# Notebook: a 65-residue minibinder against an AraC/XylS-type domain

The target is an HTH araC/xylS-type domain-containing protein from Pseudoxanthomonas, and the sequence used may be one domain of it. Proteins of this family are typically bacterial transcription regulators that bind DNA through helix-turn-helix motifs. Structures and binding verdicts alike are computed here, the verdicts from how good each predicted interface looks; nothing is measured.

Target sequence: MQQRTWVAGSIAIGASASGQREARARAVVRALTHIEARFHEPLTLSGIAAAAHVSRFHFARLFRQEIRMSPMQYVRWRRILEAKRLLRAGQVPLTLIATGVGFFDQSHFSRAFRSATGLTPHQYASRGVIEHDAGEPDASLPAIRLPPWSTHVPIP

Starting binder: DDDDFLSEEDQIAFFKALLRALKELEKDPSASSEDIDSLARIIIRLEREIREENGGSFFDFLNQQ

Computed backbone of the complex, before any changes:
């Protein structure tokens, strides 16, 4: 697995294929950590790339190769995931969710949400009240089994 | 694309990529524990939120693959 891979901003010129994969993994982690902390705020590709210690011009390709989606697709997906959670919980007014999860306005949010779910946010909130056909998948379903590596990492 | 929603297949590939990245960091003696902890917390949070959204069936690939 010998591949010449350039990671902009990397100091490790000529690093082995294993070393390059680790450097790319670290860059991805920094990007994801930055997005997780700030997805509800305005984000730019440049800001995410800076957090990853990778030039803007190389970052999007690196991220897409590692994560299988562009950085801004991931941000949008994360925002929609949070919106679904808020709608199911029913504790935040519908009018506040769009900007609360980071969309510019209700119109952009509603379009993205319908594209992702097939439902408007209002329709989604109404269907969530009925608990899905399988019910709330909690104590009655097996919890996801984490790989053994997760038991050696401080979670909270 | 901005308008395209990720398919379930793409979401699974994404989650597999996160797990792989964590394994790579854990093998790297120069990787900081903070980076490892950060990625693990993201994975756990995403697992929790996806499970609440879709139920446990999304993660069946961990048992069958």

The site is mostly helical. One stretch of the target runs from Ser18 to Glu36, mixing charged residues (Arg21, Glu22, Arg26, Glu36) with oily ones (Ala25, Val29, Leu32). A second, from Glu66 to Arg88, offers Ile67, Met69, Trp77 and Leu81 among several arginines. Ala112, Ser115, Tyr124 and Trp149 lie at the edges. The binder meets this surface with a loop at its start and two long helices. Each round mutates the parent sequence, meaning the best design so far.

## 1. D1Q + A17K + L25N + E26A

In the parent sequence, Leu25 on helix 1 rests against the target's Ala25, Arg26 and Val29. Ala17 only grazes the target's Glu66, while Asp1 and Glu26 touch nothing steadily. Grafting this set onto the parent sequence is predicted to loosen its grip on the target by a large margin, so the parent stays. The model gives no trustworthy pose, so new contacts can't be read. One likely factor is Asn25, a polar side chain where an oily one had met Ala25 and Val29.

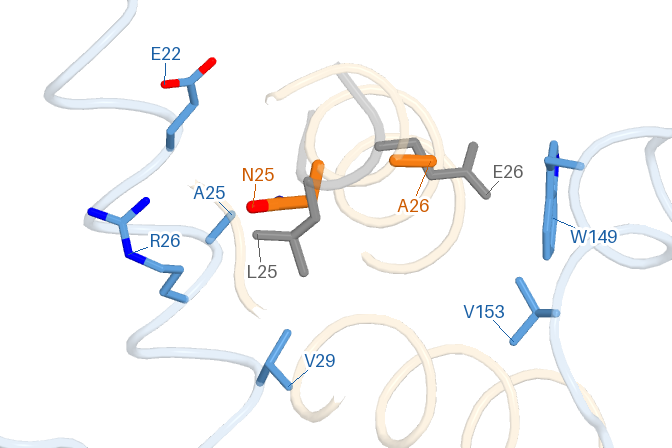
Close-up of L25N and E26A laid onto the earlier pose, old side chains gray, new ones orange, and target residues blue, including Ala25, Arg26 and Val29. Only one of the repeated predictions is pictured each time, with dashes for its possible hydrogen bonds; the text follows the consensus of the predictions, so the two can differ.

## 2. D10E + Q11L + L22F + L25M

Gln11 lies against the target's Trp77, and Leu25 again covers Ala25, Arg26 and Val29. Asp10 and Leu22, also on helix 1, have no steady partner on the target. Put simply, this set is predicted to make the binder stick far less tightly, and the parent sequence is kept. Again the modelled pose is unreliable. The larger ring of Phe22 may disturb the binder's own packing, but the contacts can't confirm that.

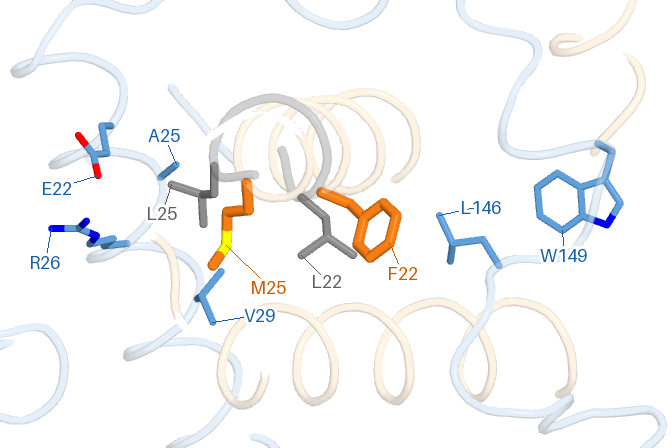
Close-up of L25M and L22F, with target residues including Ala25, Arg26, Val29 and Trp149.

## 3. D4Y + A31R + N54Y

Asp4, in the opening loop, lightly brushes the target's Gln73. Ala31, at the start of helix 2, and Asn54, near its end, have no steady contact. Under this set, predicted affinity for the target goes up sharply, and the triple mutant becomes the parent sequence. The pose shifts: Tyr4 now lies against Arg76, Phe103 and Ala112, Arg31 forms a salt bridge with Glu22, and Tyr54 just reaches Lys84. The broad aromatic contact and the new charge pair plausibly both help, though the round can't separate them.

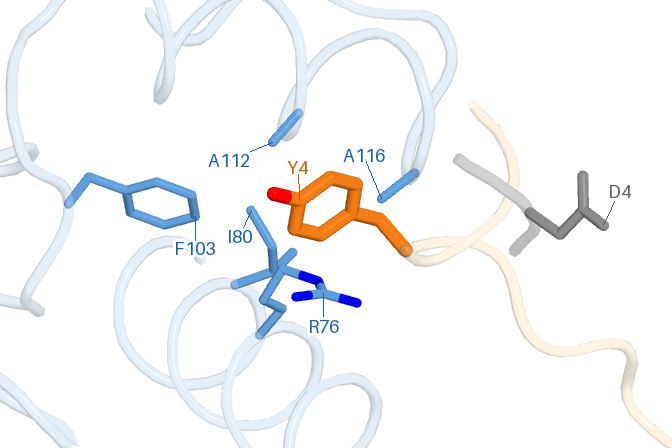
Close-up of D4Y, the old binder laid onto the new pose, with target residues including Arg76, Phe103 and Ala112.

## 4. F14M + L46H + E49R + E52I

Phe14 fills a pocket lined by the target's Ile67, Met69, Tyr74 and Trp77, and Leu46 also meets Trp77. Glu49 covers Leu81 and Arg85 and pairs with Arg88; Glu52 hydrogen-bonds to His132. If you make these four mutations in this binder, predicted binding goes down, and by a lot. The parent sequence stands. No dependable pose emerges. Arg49 probably contributes, since it puts positive charge near the target's Arg85 and Arg88.

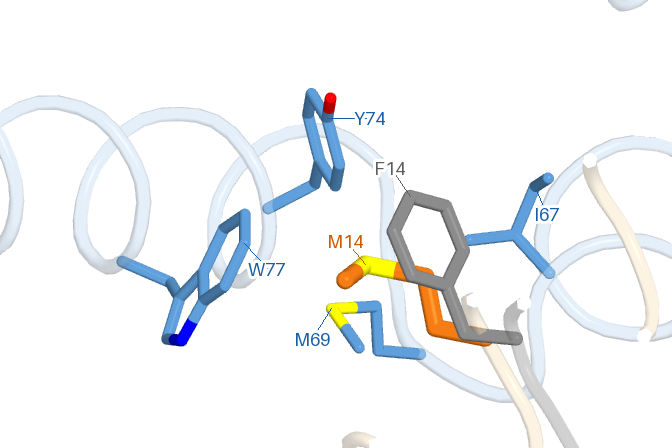
Close-up of F14M, with the target's Ile67, Met69, Tyr74 and Trp77.

## 5. K27M + I43V + R45A

Lys27 sits near the target's Arg21, a like charge. On helix 2, Ile43 touches Trp149, and Arg45 pairs with Glu36 while lying uncomfortably close to Arg78. With this set, the binder is predicted to rank far below the parent sequence, which is retained. The model can't place the variant reliably. Ala45 has no charge to offer Glu36, a likely part of the loss.

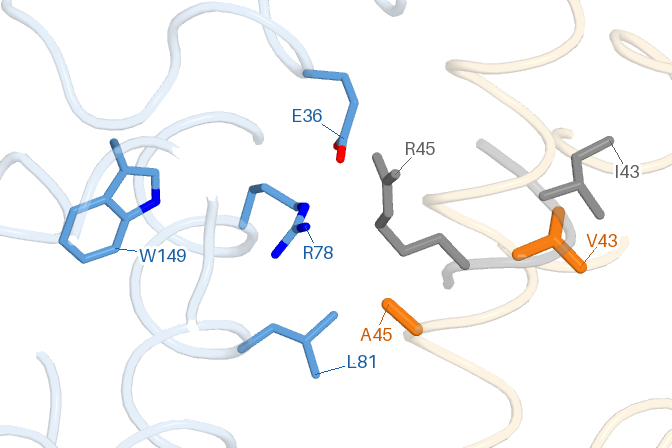
Close-up of R45A and I43V, with the target's Glu36, Arg78, Leu81 and Trp149.

## 6. R31Y + I43T + R45S

Arg31 holds a salt bridge to the target's Glu22, Arg45 holds another to Glu36, and Ile43 rests on Trp149. Grafting this set onto the parent sequence is expected to loosen its grip on the target severely; the parent is unchanged. In the shifted pose, Tyr31 leans on Val29, Thr43 merely skims Trp149 and Ser45 skims Leu81. Tyr4 also loses Ala112, and Leu6 loses Trp77. The simplest inference is that two ion pairs are gone and the neutral replacements can't restore them.

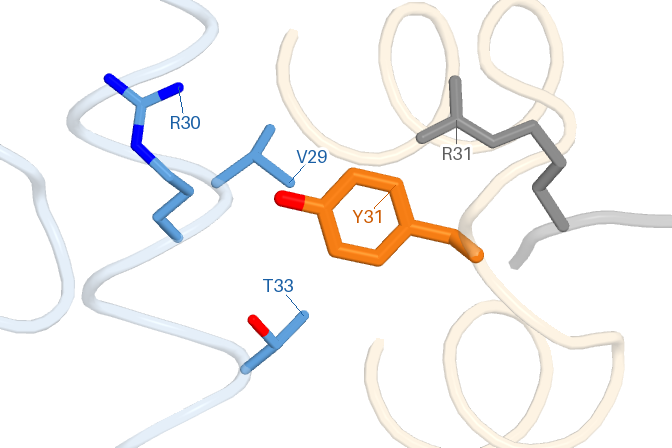
Close-up of R31Y, the old binder laid onto the new pose, with the target's Val29, Arg30 and Thr33.

## 7. L6I + I42E

Leu6, in the opening loop, nestles against the target's Met69 and Trp77. Ile42, midway along helix 2, contacts Leu32 and Glu36. Put simply, this pair is predicted to make the binder stick to the target much less tightly, and the parent sequence carries on. The binder settles in a different pose, with Ile6 on Leu146 and Glu42 on Trp149. A negative Glu42 would suit neither oily Leu32 nor negative Glu36, which may be why the original placement is abandoned.

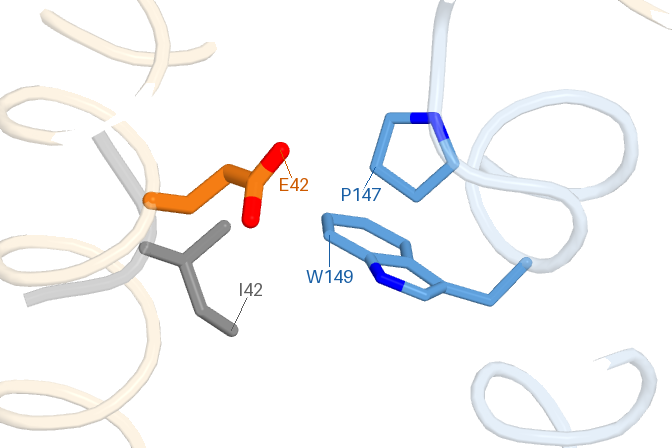
Close-up of I42E, the old binder laid onto the new pose, with the target's Pro147 and Trp149.

## 8. R20S + R31F + S38E

Arg20 barely meets the target's Glu66. Arg31 pairs with Glu22, and Ser38 makes light contact with Val29 and Thr33. Under this set, predicted affinity for the target falls steeply, so the parent sequence remains. Phe31 does find neighbors in Arg21, Glu22 and Ala25, while Glu38 keeps its light contacts and Ser20 has none. Glu24, however, loses its salt bridge with Arg21. An uncharged Phe31 can't pair with Glu22 as Arg31 did, a plausible share of the cost.

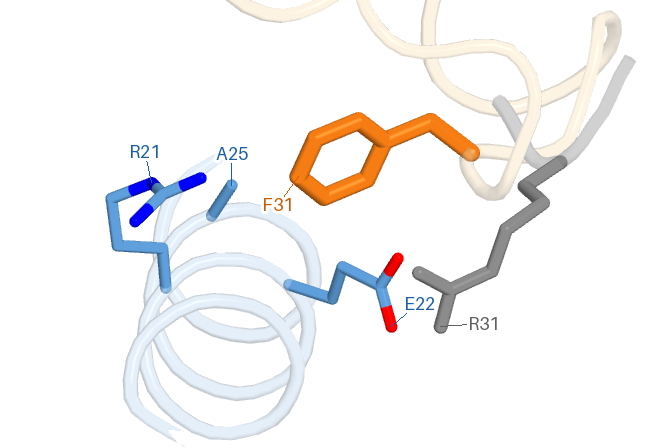
Close-up of R31F, the old binder laid onto the new pose, with the target's Arg21, Glu22 and Ala25.

## 9. Y4M + I43R + R45H + E47M

Tyr4 lies against the target's Arg76, Phe103 and Ala112. Ile43 and Glu47 both contact Trp149, and Arg45 pairs with Glu36. If you make these mutations in this binder, predicted binding drops heavily, and the parent sequence is kept. There is no reliable pose to inspect. Met4 lacks the aromatic ring of Tyr4, which may matter, but three other contacts change at once.

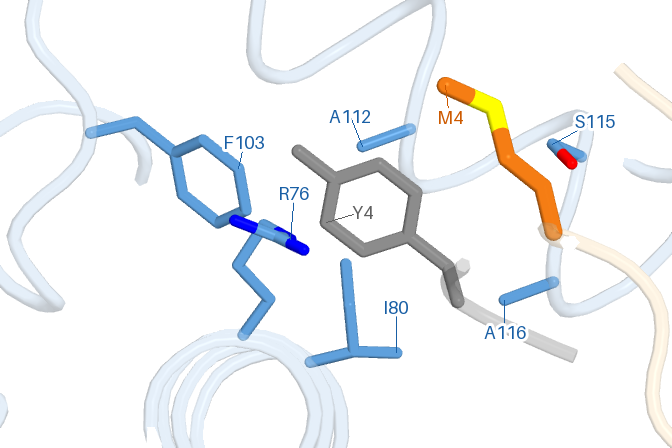
Close-up of Y4M laid onto the earlier pose, with target residues including Arg76, Phe103, Ala112 and Ser115.

## 10. Y4F + A13P + L19K + I43V

Tyr4 keeps its place by Arg76, Phe103 and Ala112. Leu19 and Ile43 each touch the target's Trp149, and Ala13 just meets Arg68. With this set, the binder is predicted to rank alongside the parent sequence, which stays in place. The pose shifts, and Lys19 and Val43 both lose Trp149. Pro13 still skims Arg68, and the backbone of Phe4 hydrogen-bonds to Ser115. New contacts from Asp3 and Phe5 to Ser115, and from Glu53 to Tyr124, may offset the losses.

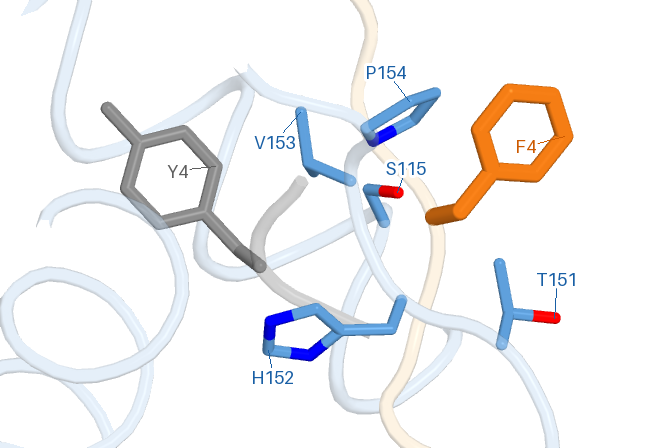
Close-up of Y4F, the old binder laid onto the new pose, with target residues including Ser115, Thr151 and His152.

## 11. E49L + E52A

Glu49, on helix 2, covers the target's Leu81 and Arg85 and forms a salt bridge with Arg88. One turn on, Glu52 hydrogen-bonds to His132. Grafting this pair onto the parent sequence is predicted to improve its grip on the target, a plain gain, and the double mutant becomes the new parent sequence. Leu49 keeps Leu81 and Arg85 without the salt bridge, and Ala52 only nears Arg88. An oily side chain suits Leu81, which may outweigh the lost polar bonds; which mutation matters more is unknown.

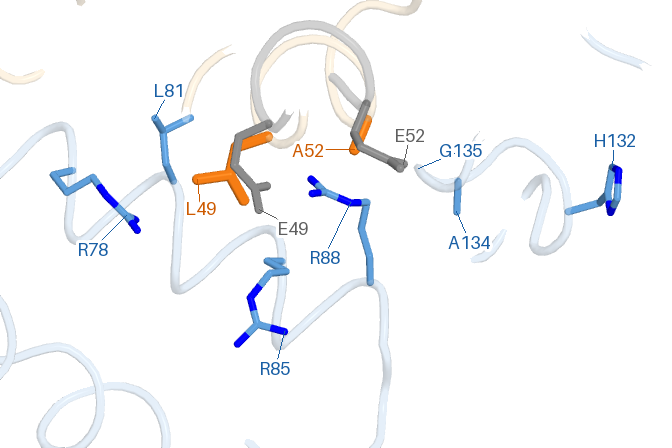
Close-up of E49L and E52A, with target residues including Leu81, Arg85, Arg88 and His132.

## 12. D2S + D3E

Both residues sit in the opening loop. Asp2 lightly meets the target's Gln73 and Arg76; Asp3 does the same with Gln73 and Ser115. Put simply, this pair is predicted to make the binder stick to the target just as before, and the parent sequence is not replaced. Ser2 loses its contacts, while Glu3 gains a salt bridge with Arg76. The contacts don't explain why that extra ion pair brings no predicted benefit.

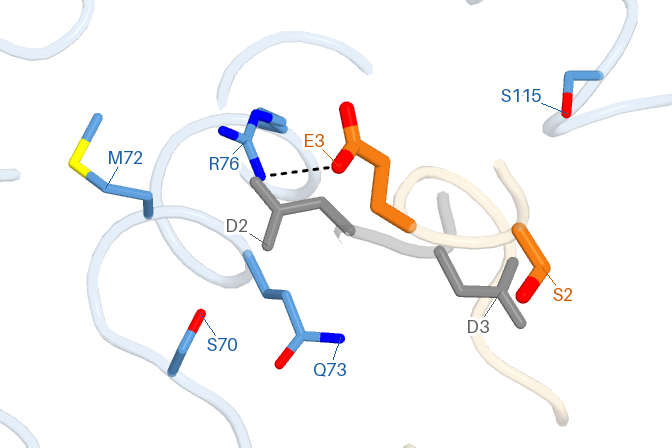
Close-up of D3E and D2S, with target residues including Gln73, Arg76 and Ser115.

## 13. D2N + F5H + D35L + R45K

Asp2 and Phe5 make only light loop contacts, Phe5 with the target's Ser115 and Ala116. Asp35, on helix 2, touches Arg26 and Val29, and Arg45 pairs with Glu36. Under this set, predicted affinity for the target goes down plainly, and the parent sequence holds. The binder adopts a different pose in which all four new residues lose the target. Lys45 keeps the positive charge yet sits away from Glu36, so charge alone evidently doesn't secure this placement.

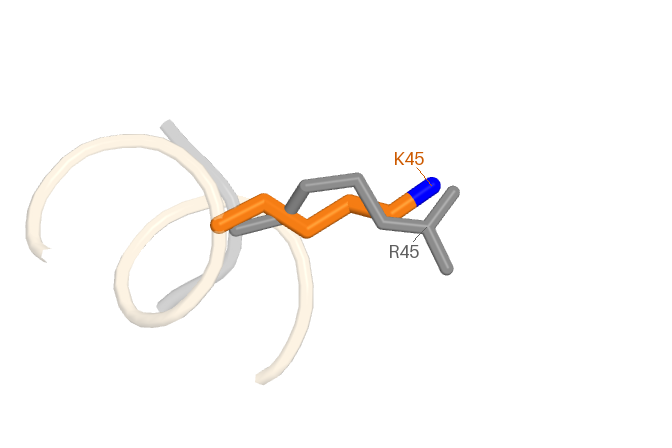
Close-up of R45K, the old binder laid onto the new pose, with no target residue near enough to be drawn.

## 14. D2N + D3P

Asp2 and Asp3 again have only glancing contacts, with the target's Gln73, Arg76 and Ser115 between them. If you make this pair of mutations in this binder, predicted binding stays put, and so does the parent sequence. The pose shifts a little. The side chain of Asn2 hydrogen-bonds to the backbone of Ser115, and Pro3 grazes Gln73 and Arg76. Elsewhere, Gln11 loses a hydrogen bond to Trp77, a possible counterweight to the new one.

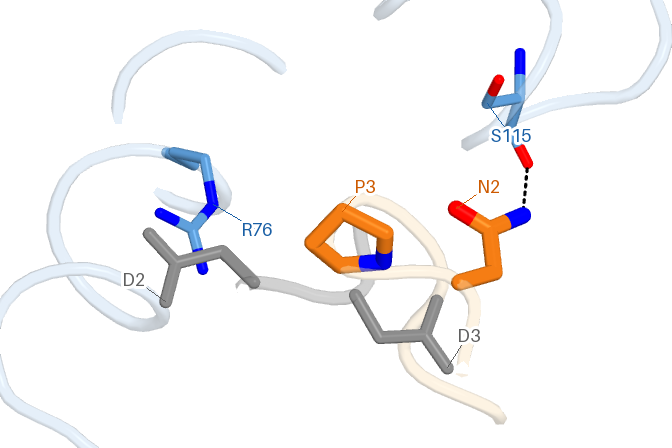
Close-up of D2N and D3P, the old binder laid onto the new pose, with the target's Arg76 and Ser115.

## 15. Y4S + L6I + A17K + I42V

Tyr4 covers the target's Arg76, Phe103 and Ala112; Leu6 sits on Met69 and Trp77; Ala17 meets Ile67; Ile42 meets Leu32 and Thr33. With this set, the binder is predicted to rank far below the parent sequence, which remains. Ile6 keeps its contacts and Val42 keeps Leu32, but Lys17 loses Ile67 and Ser4 has only a hydrogen bond to Gln73. Glu24 also loses its salt bridge with Arg21. Small Ser4 can't cover what the tyrosine ring did, a likely contributor.

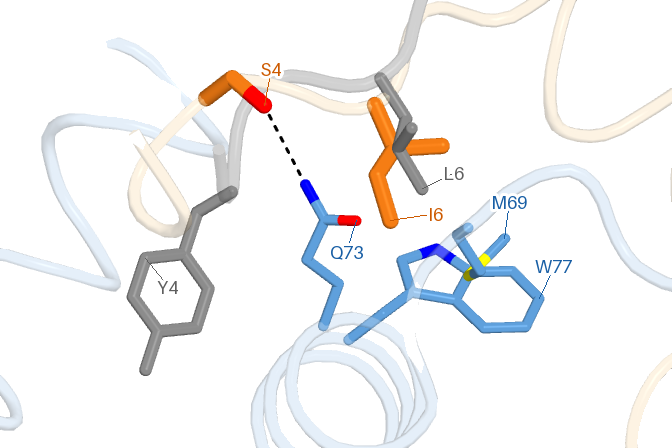
Close-up of Y4S and L6I, the old binder laid onto the new pose, with the target's Met69, Gln73 and Trp77.

## 16. Y4F + R20A

Tyr4 has the same neighbors, the target's Arg76, Phe103 and Ala112, and Arg20 slightly touches Glu66. Grafting this pair onto the parent sequence is predicted to leave its grip on the target unchanged, so the parent stays. Phe4 moves to Gln73 and Trp77, and Ala20 touches nothing. Phenylalanine keeps the aromatic ring and lacks only the hydroxyl, which suggests the ring matters more here.

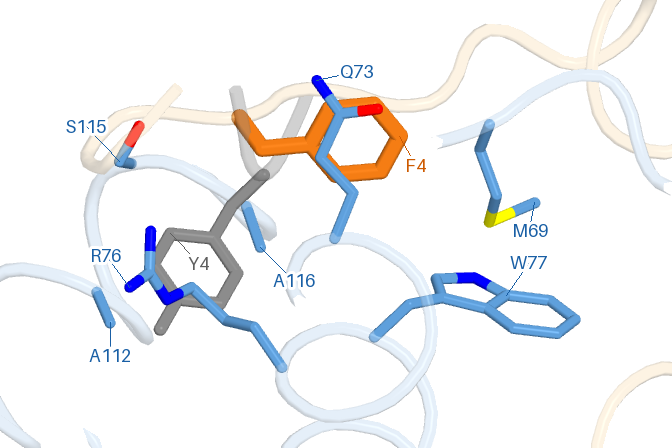
Close-up of Y4F, with target residues including Gln73, Arg76, Trp77 and Ala112.

## 17. L25K + E26P + A40V + L46S

Leu25 meets the target's Ala25, Glu26 skims Val153, and Leu46 rests on Trp77. Ala40 has no steady contact. Put simply, this set is predicted to make the binder stick to the target far less tightly, and the parent sequence survives. The pose is different: Val40 reaches Ala25 and Arg26, but Lys25 and Pro26 touch nothing, and Ser46 only nears Ile144. Proline inside a helix often disrupts it, which could explain part of the change.

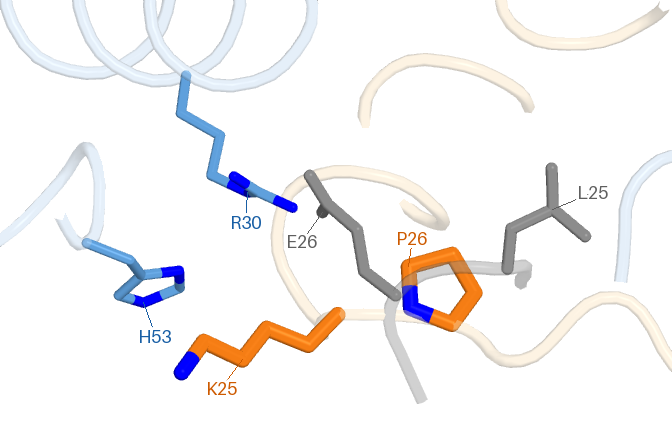
Close-up of L25K and E26P, the old binder laid onto the new pose, with the target's Arg30 and His53.

## 18. D1M + S30E + S32N + D35L

Asp1 and Ser30, both in loops, have no steady contact. Ser32 hydrogen-bonds to the target's Glu22, and Asp35 touches Arg26 and Val29. Under this set, predicted affinity for the target goes up plainly, and the quadruple mutant becomes the parent sequence. Asn32 hydrogen-bonds to both Glu22 and Arg26, Leu35 keeps Arg26 and Val29, and Met1 skims Gln73; Glu30 still touches nothing. Leu25 also gains Val29. Oily Leu35 suits Val29 better than a charged Asp would, a reasonable but unisolated explanation.

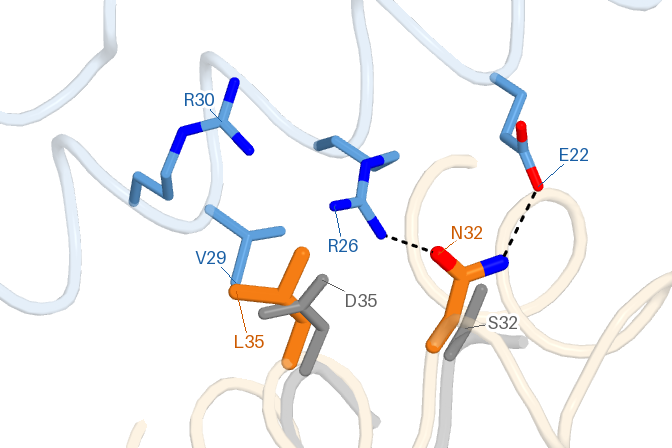
Close-up of D35L and S32N, with the target's Glu22, Arg26, Val29 and Arg30.

The last parent sequence is the overall best, and is predicted to bind far better than the starting design.

Final binder: MDDYFLSEEDQIAFFKALLRALKELEKDPERNSELIDSLARIIIRLERLIRAEYGGSFFDFLNQQ

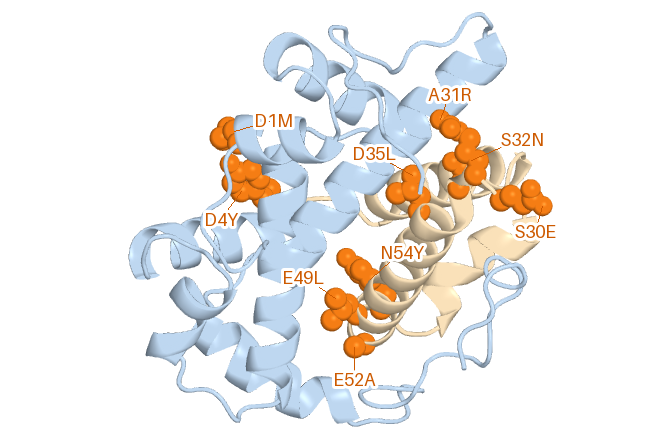
The whole final complex, target pale blue and binder pale orange, with side chains that differ from the start as orange spheres.

## What this target wants from a binder

The predictions favor an oily core with well-placed charges around it. Phe14, Leu6 and Gln11 gather around the target's Trp77, with Phe14 also reaching Ile67, Met69 and Tyr74. Leu25, Leu35 and Leu39 cover Val29, Ile42 covers Leu32, and Leu49 and Ile50 cover Leu81. Polar or charged replacements at 25 and 42 appear only in sets that lose, so keeping those positions oily is the safer reading. Leu35 appears in both a losing and a winning set, so its value depends on its companions and the pose.

Position 4 favors an aromatic ring: Phe is tolerated twice in place of Tyr, while Met and Ser appear only in losing sets. Arg31, facing Glu22, and Arg45, facing Glu36, look worth keeping. Every set that replaces either one loses, although none tests it alone. Glu24 with Arg21, and Glu53 with Lys84 and Arg88, complete the charge pairing.

Positions 2 and 3 are forgiving, and contact with Trp149 from positions 19 and 43 seems dispensable in at least one setting. What to avoid, as far as these predictions go, is losing the arginine partners of Glu22 and Glu36, adding positive charge beside the target's arginines near position 49, or placing a lysine at position 17, which appears only in losing sets.